Substitutions in a minibinder against a halobacterial DUF3006 domain-containing protein

Target sequence: MSTETYRGVLDRFEGDLAVVLLEQDAKTVDDIAVEREKLPSEGHHRDAIFTVELENDTLKNITYRPQETTTRSDEAQSRFDQLSERPQNNDDQ

Starting binder: MSRRLRERLVELPADDGGSVYILIRVENGYRNINLLLVDPDGNLREVFSSFDEARSWRRFSDRVSSREALAVLDVIERVVRELQ

Predicted complex (target, then binder):
């Protein structure tokens, strides 16, 4: 009997299934398919973050993590914005 | 007005069989990042730009898988580093 815990990231929906990426150490190491009905309703959006527990490679529990979802999204936006250099606003000159 | 335009175009395959094109344009101190979603038939679906609203990345990330979004961001960082 083995139990593993992962950070899950909602990747996409394929019909009635949600594809959830499993991460360890900030790297995707696997994915699983979760029935839409079993996915916490607050996490029915892209890039939603979960805690995923597997027991013998079978989904035991999946929990939505709202703070991690927001933090991850904000960090990605910040990385993207820092890579851009916008022109100066003409009204300031 | 002095203009020095440099650009890089990188294509990444998308999970649906289409593509994401990353177009980075550098002109005299400006750096614009455009992301172009192309469907499997070769038709342009949507364009996103870093000069377009503060939520340009969020809108793009809502259109692709999380894996694809991360790969795109990593490529943008690499290309920007090469253009410096």
């Amino acid at each position: 009997m083995s139990t593993e815990t992962y950070r899950g990231v909602l990747d996409r929906f394929e019909g009635d299934l949600a594809v959830v990426l499993l991460e360890q150490d900030a790297k995707t190491v696997d994915d699983i398919a979760v029935e839409r009905e079993k996915l916490p309703s607050e996490g029915h959006h892209r890039d939603a973050i979960f805690t995923v527990e597997l027991e013998n490679d079978t989904l035991k529990n999946i929990t939505y993590r709202p703070q991690e979802t927001t933090t991850r999204s904000d960090e990605a936006q910040s990385r993207f914005d820092q890579l851009s250099e916008r022109p100066q606003n003409n009204d300031d000159q | 007005m002095s203009r020095r335009l440099r650009e890089r175009l990188v294509e990444l395959p998308a999970d649906d069989g289409g593509s994401v094109y990353i177009l980075i344009r550098v002109e005299n101190g400006y750096r614009n990042i455009n992301l172009l979603l192309v469907d499997p038939d070769g038709n342009l679906r949507e364009v996103f730009s870093s000069f377009d609203e503060a939520r340009s990345w969020r809108r793009f990330s809502d259109r692709v898988s999380s894996r694809e979004a991360l790969a795109v961001l990593d490529v943008i960082e690499r290309v920007v580093r090469e253009l410096q």

All structures and binding effects here are computed predictions, not experimental findings.

Mutant 1. The binder takes methionine in place of Arg31, which hydrogen-bonds to the target's Leu83, Ser84 and Glu85, and tyrosine in place of Glu77, which pairs with target Arg79 and contacts Leu83. Predicted recognition of the target is poorer than in the starting design. No reliable pose emerges, perhaps because methionine lacks arginine's hydrogen-bonding tip and tyrosine cannot form a salt bridge.

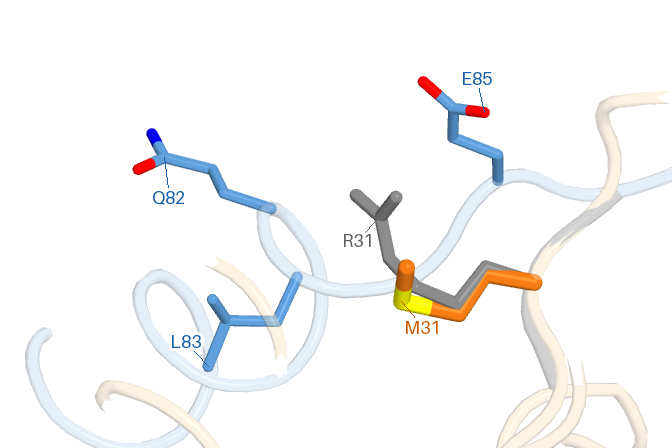
Methionine in place of Arg31, overlaid on the earlier pose near target Gln82, Leu83 and Glu85, with the old side chain gray, the new one orange and target residues blue. Throughout, dashed lines are the polar contacts of just the one model drawn; the text follows the consensus of the predictions, so the two can differ.

Mutant 2. Glycine goes in place of binder Ala54, whose backbone bonds to target Gln77, and asparagine in place of Leu73, which lies against target Ala76, Arg79 and Phe80. The pair appears to impair modelled binding severely. The binder's placement is uncertain; glycine may loosen the first helix, and polar asparagine probably suits the phenyl ring poorly.

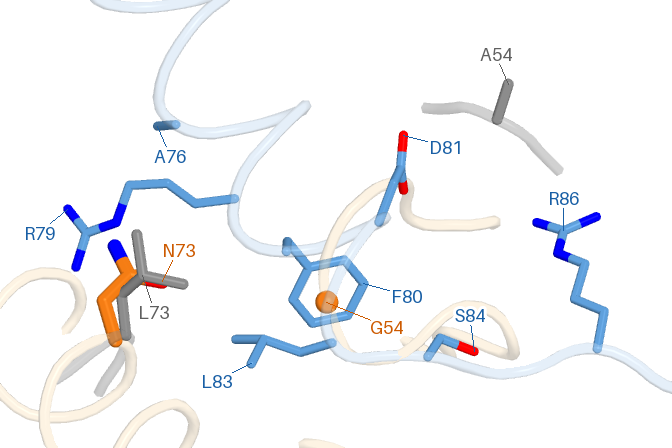
Asparagine in place of Leu73 and glycine in place of Ala54, overlaid near target Ala76, Arg79 and Phe80.

Mutant 3. The binder has alanine in place of Gly29, a loop residue grazing target Glu85, and tyrosine in place of Arg58, which bonds to target Ser73 and Gln77 and pairs with Asp74. Against the starting design, predicted binding gives the original a large advantage. The complex is unresolved. The loop may need glycine's flexibility, or the rigid tyrosine ring may fit badly.

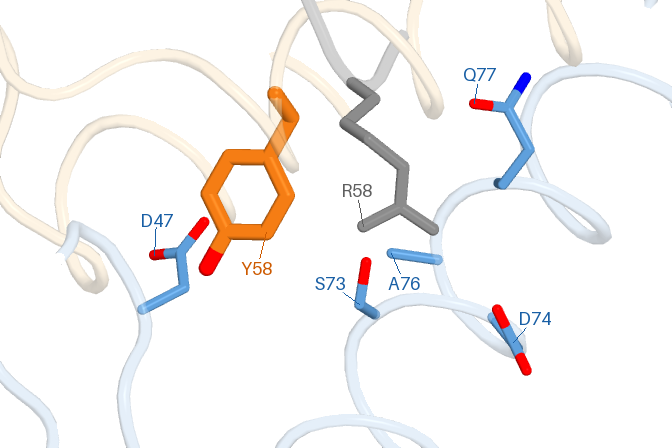
Tyrosine in place of Arg58, overlaid near target Ser73, Asp74 and Gln77.

Mutant 4. Valine stands in place of binder Ser50, which touches target Phe80 and hydrogen-bonds to Ser84, and lysine in place of Arg58, the partner of target Ser73, Asp74 and Gln77. Computed recognition is poorer than in the starting design. Val50 rests against target Phe80, Asp81 and Ser84 without the hydrogen bond. Lys58 keeps the backbone bond to Gln77 but merely touches Ser73 and loses Asp74. Polar contacts given up with little in return may explain the decline.

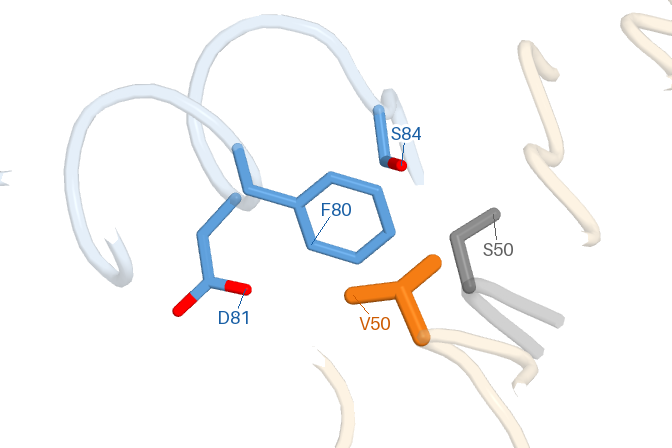
Valine in place of Ser50, with target Phe80, Asp81 and Ser84.

Mutant 5. The binder carries valine in place of Leu35, a strand residue against target Phe80, and glutamate in place of Ser61, whose backbone bonds to target Arg46. These substitutions appear to weaken predicted binding. The pose is doubtful, but shorter valine may fall short of Phe80, and glutamate may be repelled by target Asp47.

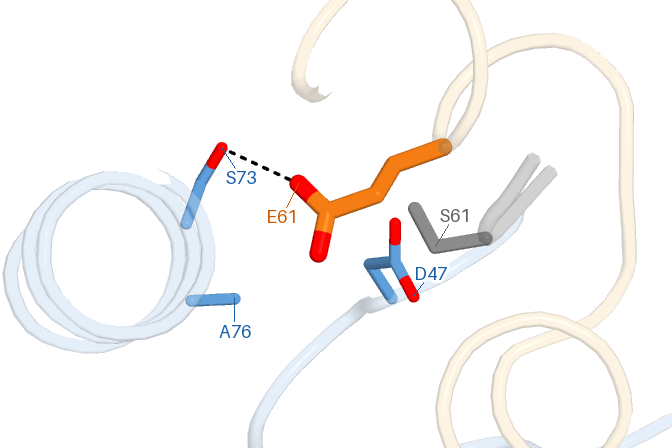
Glutamate in place of Ser61, with target Asp47, Ser73 and Ala76.

Mutant 6. Serine goes in place of binder Arg55 and glutamate in place of Arg63; the two arginines only brush target Gln77 and Arg46, respectively. Against the starting design, modelled binding is roughly a tie. Ser55 still skims Gln77, Glu63 has no lasting contact, and binder Arg58 loses its salt bridge to target Asp74. Neither arginine nor that bridge seems essential in this pose, and the starting design is kept.

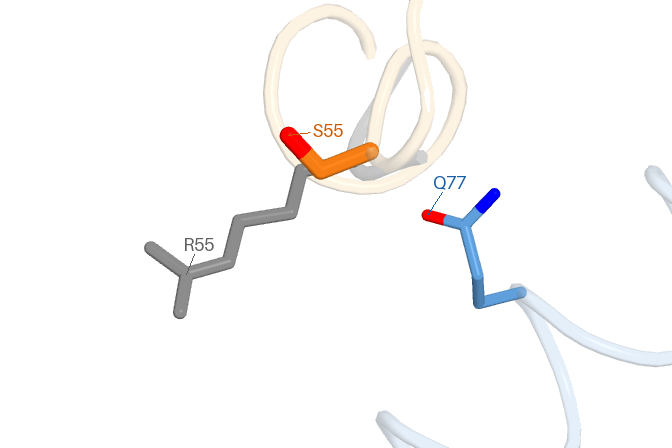
Serine in place of Arg55, with target Gln77.

Mutant 7. The binder takes phenylalanine in place of Ile33, which sits against target Phe80, Leu83 and Ser84, and aspartate in place of Phe51, which leans on target Arg86. In this mutant, predicted recognition falls below that of the starting design. No dependable arrangement is found. A ring at 33 may crowd the interface, while aspartate removes nonpolar surface at 51.

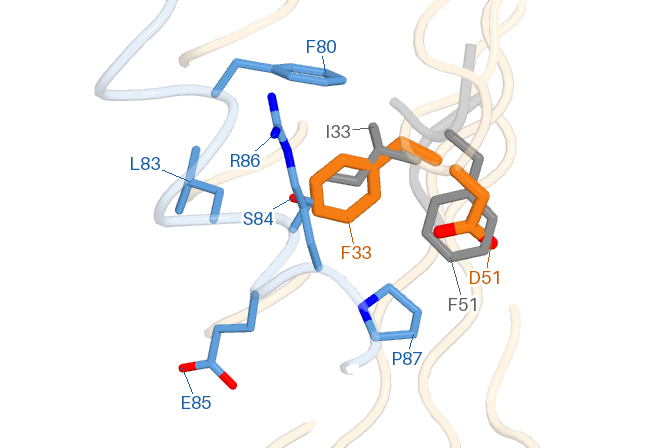
Phenylalanine in place of Ile33 and aspartate in place of Phe51, with target Phe80, Leu83, Ser84 and Arg86.

Mutant 8. Lysine stands in place of binder Arg55 and asparagine in place of Ser56. Both old residues lightly touch target Gln77, and Ser56 also grazes Phe80. The pair appears to have little effect on predicted binding. Lys55 makes no consistent contact and Asn56 just reaches Gln77, suggesting that both positions are peripheral here. Neither substitution is kept.

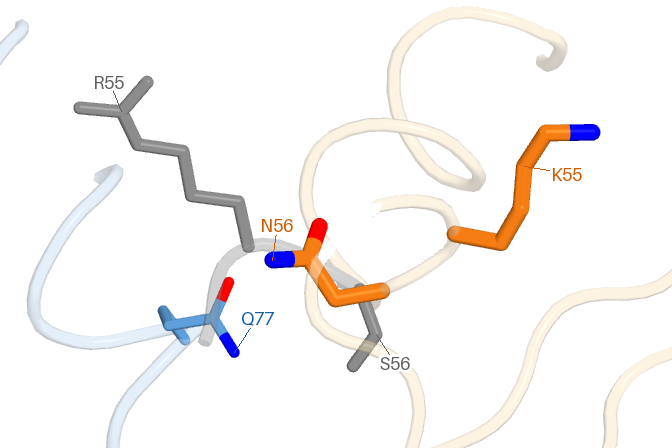
Lysine in place of Arg55 and asparagine in place of Ser56, with target Gln77 and the old binder overlaid on the new pose.

Mutant 9. The binder again has valine in place of Ser50, which contacts target Phe80 and Ser84, now with serine in place of Asp62, whose backbone bonds to target Arg46. Against the starting design, computed binding strongly favors the original. The pose is unreliable. Both Val50 mutants fare worse, which suggests that the serine hydroxyl matters, though Asp62 may also help shape its loop.

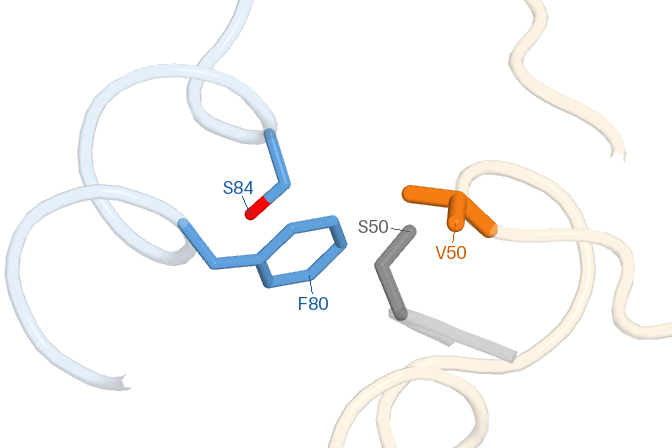
Valine in place of Ser50, with target Phe80 and Ser84.

Mutant 10. Tryptophan goes in place of binder Phe51, which contacts target Arg86, and leucine in place of Arg58, which engages target Ser73, Asp74 and Gln77. Predicted recognition improves over the starting design, making this the best design so far, and both substitutions carry forward. The pose shifts: Trp51 lies against target Phe80 and Leu83, and Leu58 against Phe80. Binder Arg55 also reaches Phe80, and Arg59 bonds to target Arg46 and Ser73, while Ile33 loses its contacts. Nonpolar cover for Phe80 probably outweighs the lost polar bonds, though neither substitution can be credited alone.

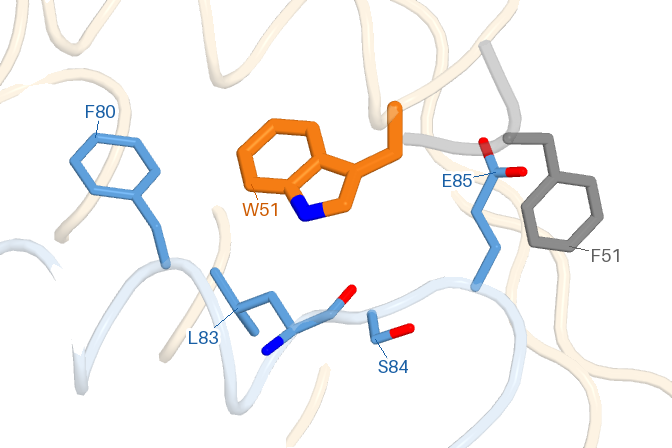
Tryptophan in place of Phe51, with target Phe80 and Leu83 and the old binder overlaid on the new pose.

Mutant 11. The binder takes alanine in place of Ser56, which now has no persistent contact, and alanine in place of Ile76, which rests on target Leu83. Together they appear to improve modelled binding greatly, and this becomes the best design so far. Ala56 stays clear of the target and Ala76 hardly reaches Leu83. Elsewhere, binder Ile33 regains Leu83, Trp51 hydrogen-bonds to the backbone of target Phe80, and Arg55 meets Asp81, while Tyr30 leaves Arg86. The gain seems indirect: Ala56 may steady its helix, and the smaller Ala76 may let its neighbors settle closer.

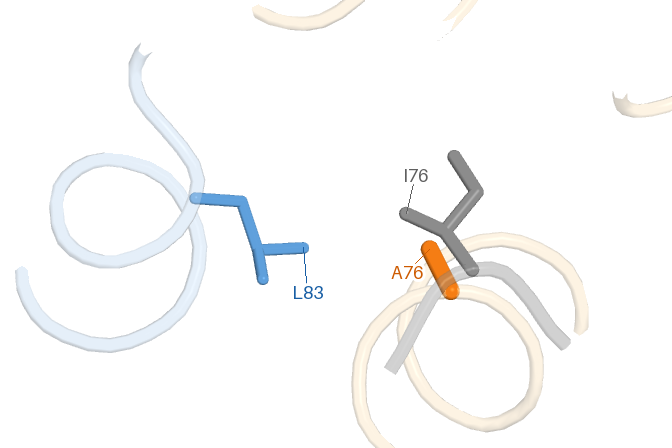
Alanine in place of Ile76, with target Leu83.

Mutant 12. Histidine stands in place of binder Arg31, which now bonds to the backbone of target Gln82 and Ser84 and touches Leu83, and alanine in place of Val64, whose backbone bonds to target Arg46. Against the best design so far, the mutant is at a large disadvantage in predicted binding. Its position is poorly defined. Like methionine, histidine probably cannot reproduce arginine's long-reaching hydrogen bonds, although Ala64 may share the blame.

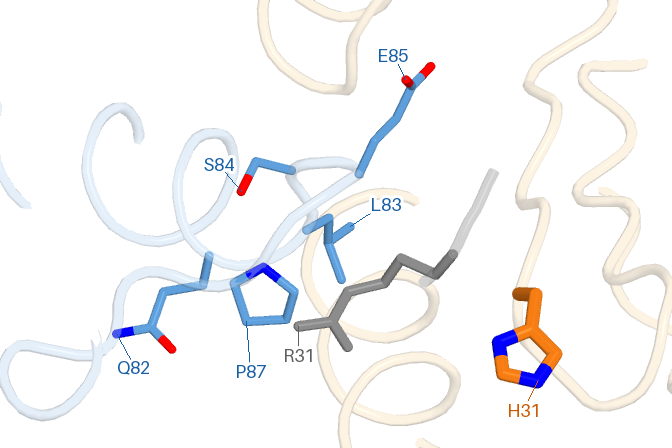
Histidine in place of Arg31, overlaid near target Gln82, Leu83 and Ser84.

Mutant 13. The binder has phenylalanine in place of Trp51, which covers target Phe80 and Leu83 and bonds to the Phe80 backbone, and glutamate in place of Arg59, which bonds to target Arg46, Ser73 and Gln77 and touches Phe80. Computed recognition is far poorer than in the best design so far. No trustworthy pose results. Phenylalanine lacks the indole NH, and glutamate likely brings an unwelcome charge near target Asp47.

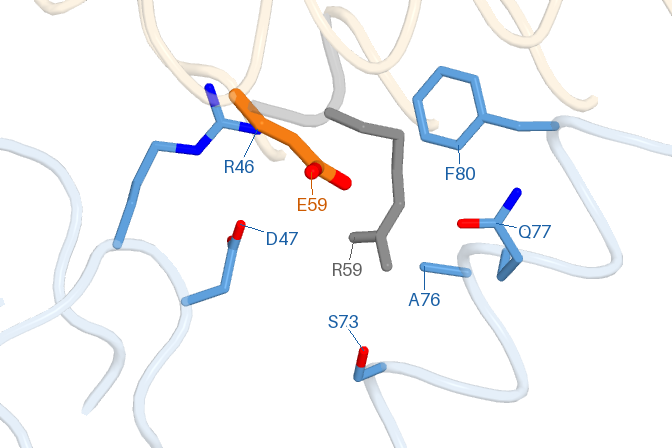
Glutamate in place of Arg59, overlaid near target Arg46, Asp47, Ser73, Gln77 and Phe80.

Mutant 14. Lysine goes in place of binder Arg55, which now contacts target Phe80 and pairs with Asp81, and glycine in place of Asp74, which pairs with target Arg79. These substitutions appear to impair predicted binding sharply. Lys55 keeps Phe80 and the salt bridge and adds a bond to target Ser84. Gly74 only grazes Arg79, and binder Ser66 stops resting on target Arg46. Glycine is the likelier cause, since it removes a charge pair and may weaken the second helix.

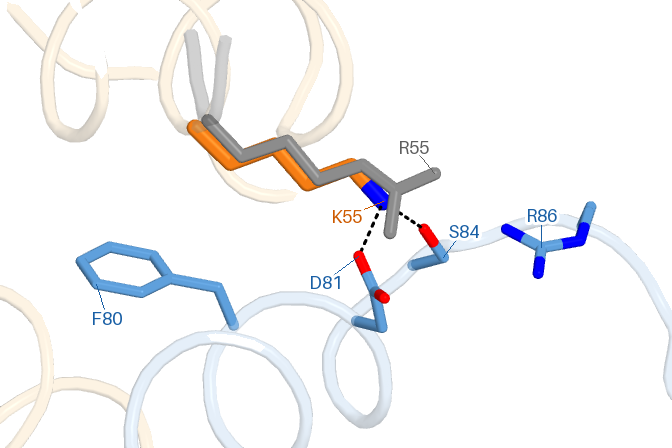
Lysine in place of Arg55, with target Phe80, Asp81 and Ser84.

Mutant 15. The binder takes tyrosine in place of Ile33, which touches target Leu83, and tyrosine in place of Arg55, the neighbor of target Phe80 and Asp81. Against the best design so far, modelled binding puts the mutant far behind. The docking is uncertain. As in mutant 7, a ring at 33 may be too bulky, and Tyr55 has no charge to offer Asp81.

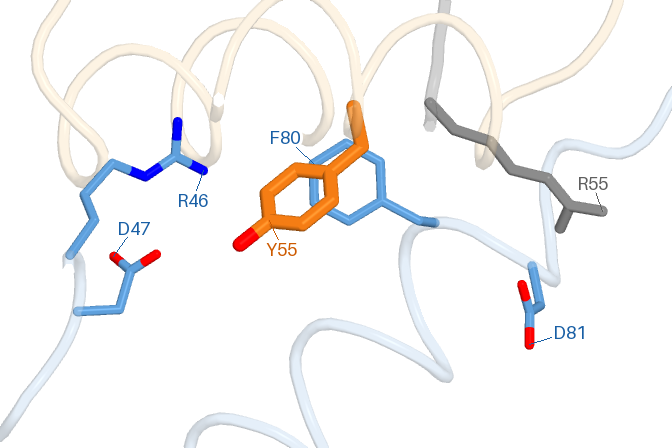
Tyrosine in place of Arg55, overlaid near target Phe80 and Asp81.

Mutant 16. Leucine stands in place of binder Arg67, which bonds through its backbone to target Asp11, touches Leu21 and pairs with Asp31. Glycine goes in place of Glu77, which contacts target Leu83 and pairs with Arg79. Predicted recognition is much poorer than in the best design so far. The model finds no convincing placement, plausibly because two salt bridges disappear and glycine destabilizes the helix.

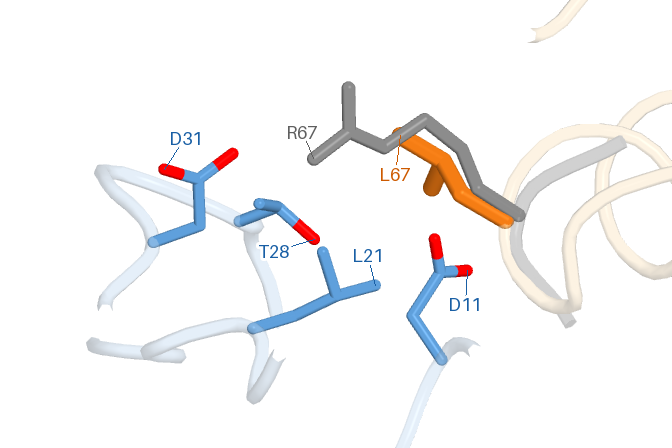
Leucine in place of Arg67, overlaid near target Asp11, Leu21 and Asp31.

The best design overall is mutant 11, with Trp51, Ala56, Leu58 and Ala76. Its interface is modelled with confidence, and it is predicted to bind far better than the starting design.

Final binder: MSRRLRERLVELPADDGGSVYILIRVENGYRNINLLLVDPDGNLREVFSSWDEARAWLRFSDRVSSREALAVLDVAERVVRELQ

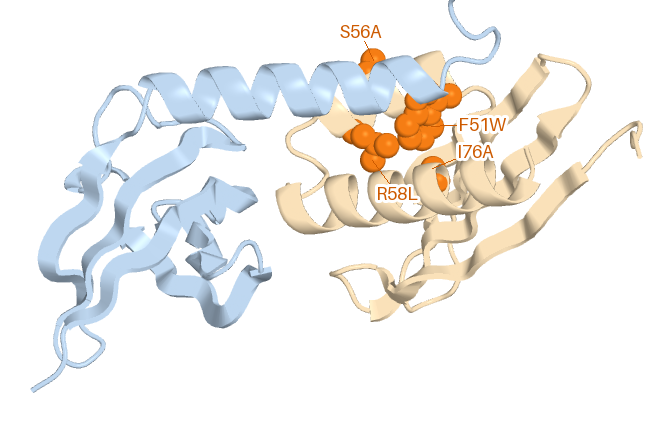
The final complex, with the target pale blue, the binder pale orange and the substituted side chains as orange spheres.

The predictions favor a binder that covers target Phe80 and Leu83 with nonpolar side chains: Trp51, Leu58 and Leu73 on Phe80, and Trp51, Ile33 and Val80 on Leu83. Tryptophan adds a hydrogen bond to the target backbone, and alanine suffices at binder positions 56 and 76.

Around this patch they favor complementary charge, with binder Asp74 and Glu77 facing target Arg79, Arg55 facing Asp81, and Arg67 facing Asp31. Binder Arg31 supplies hydrogen bonds to the target backbone at Gln82 and Ser84, and Arg59 to target Ser73 and Gln77. The binder's backbone from 58 to 67 holds target Arg46 and Asp11, while Ser66 bonds to Asp47.

They disfavor glycine in the binder's helices, aromatic rings at 33, valine at 50, acidic residues at 59 or 61, and loss of Arg31 or the salt bridges in the final pose. Because every substitution is tested in a pair, these single-position preferences remain inferences.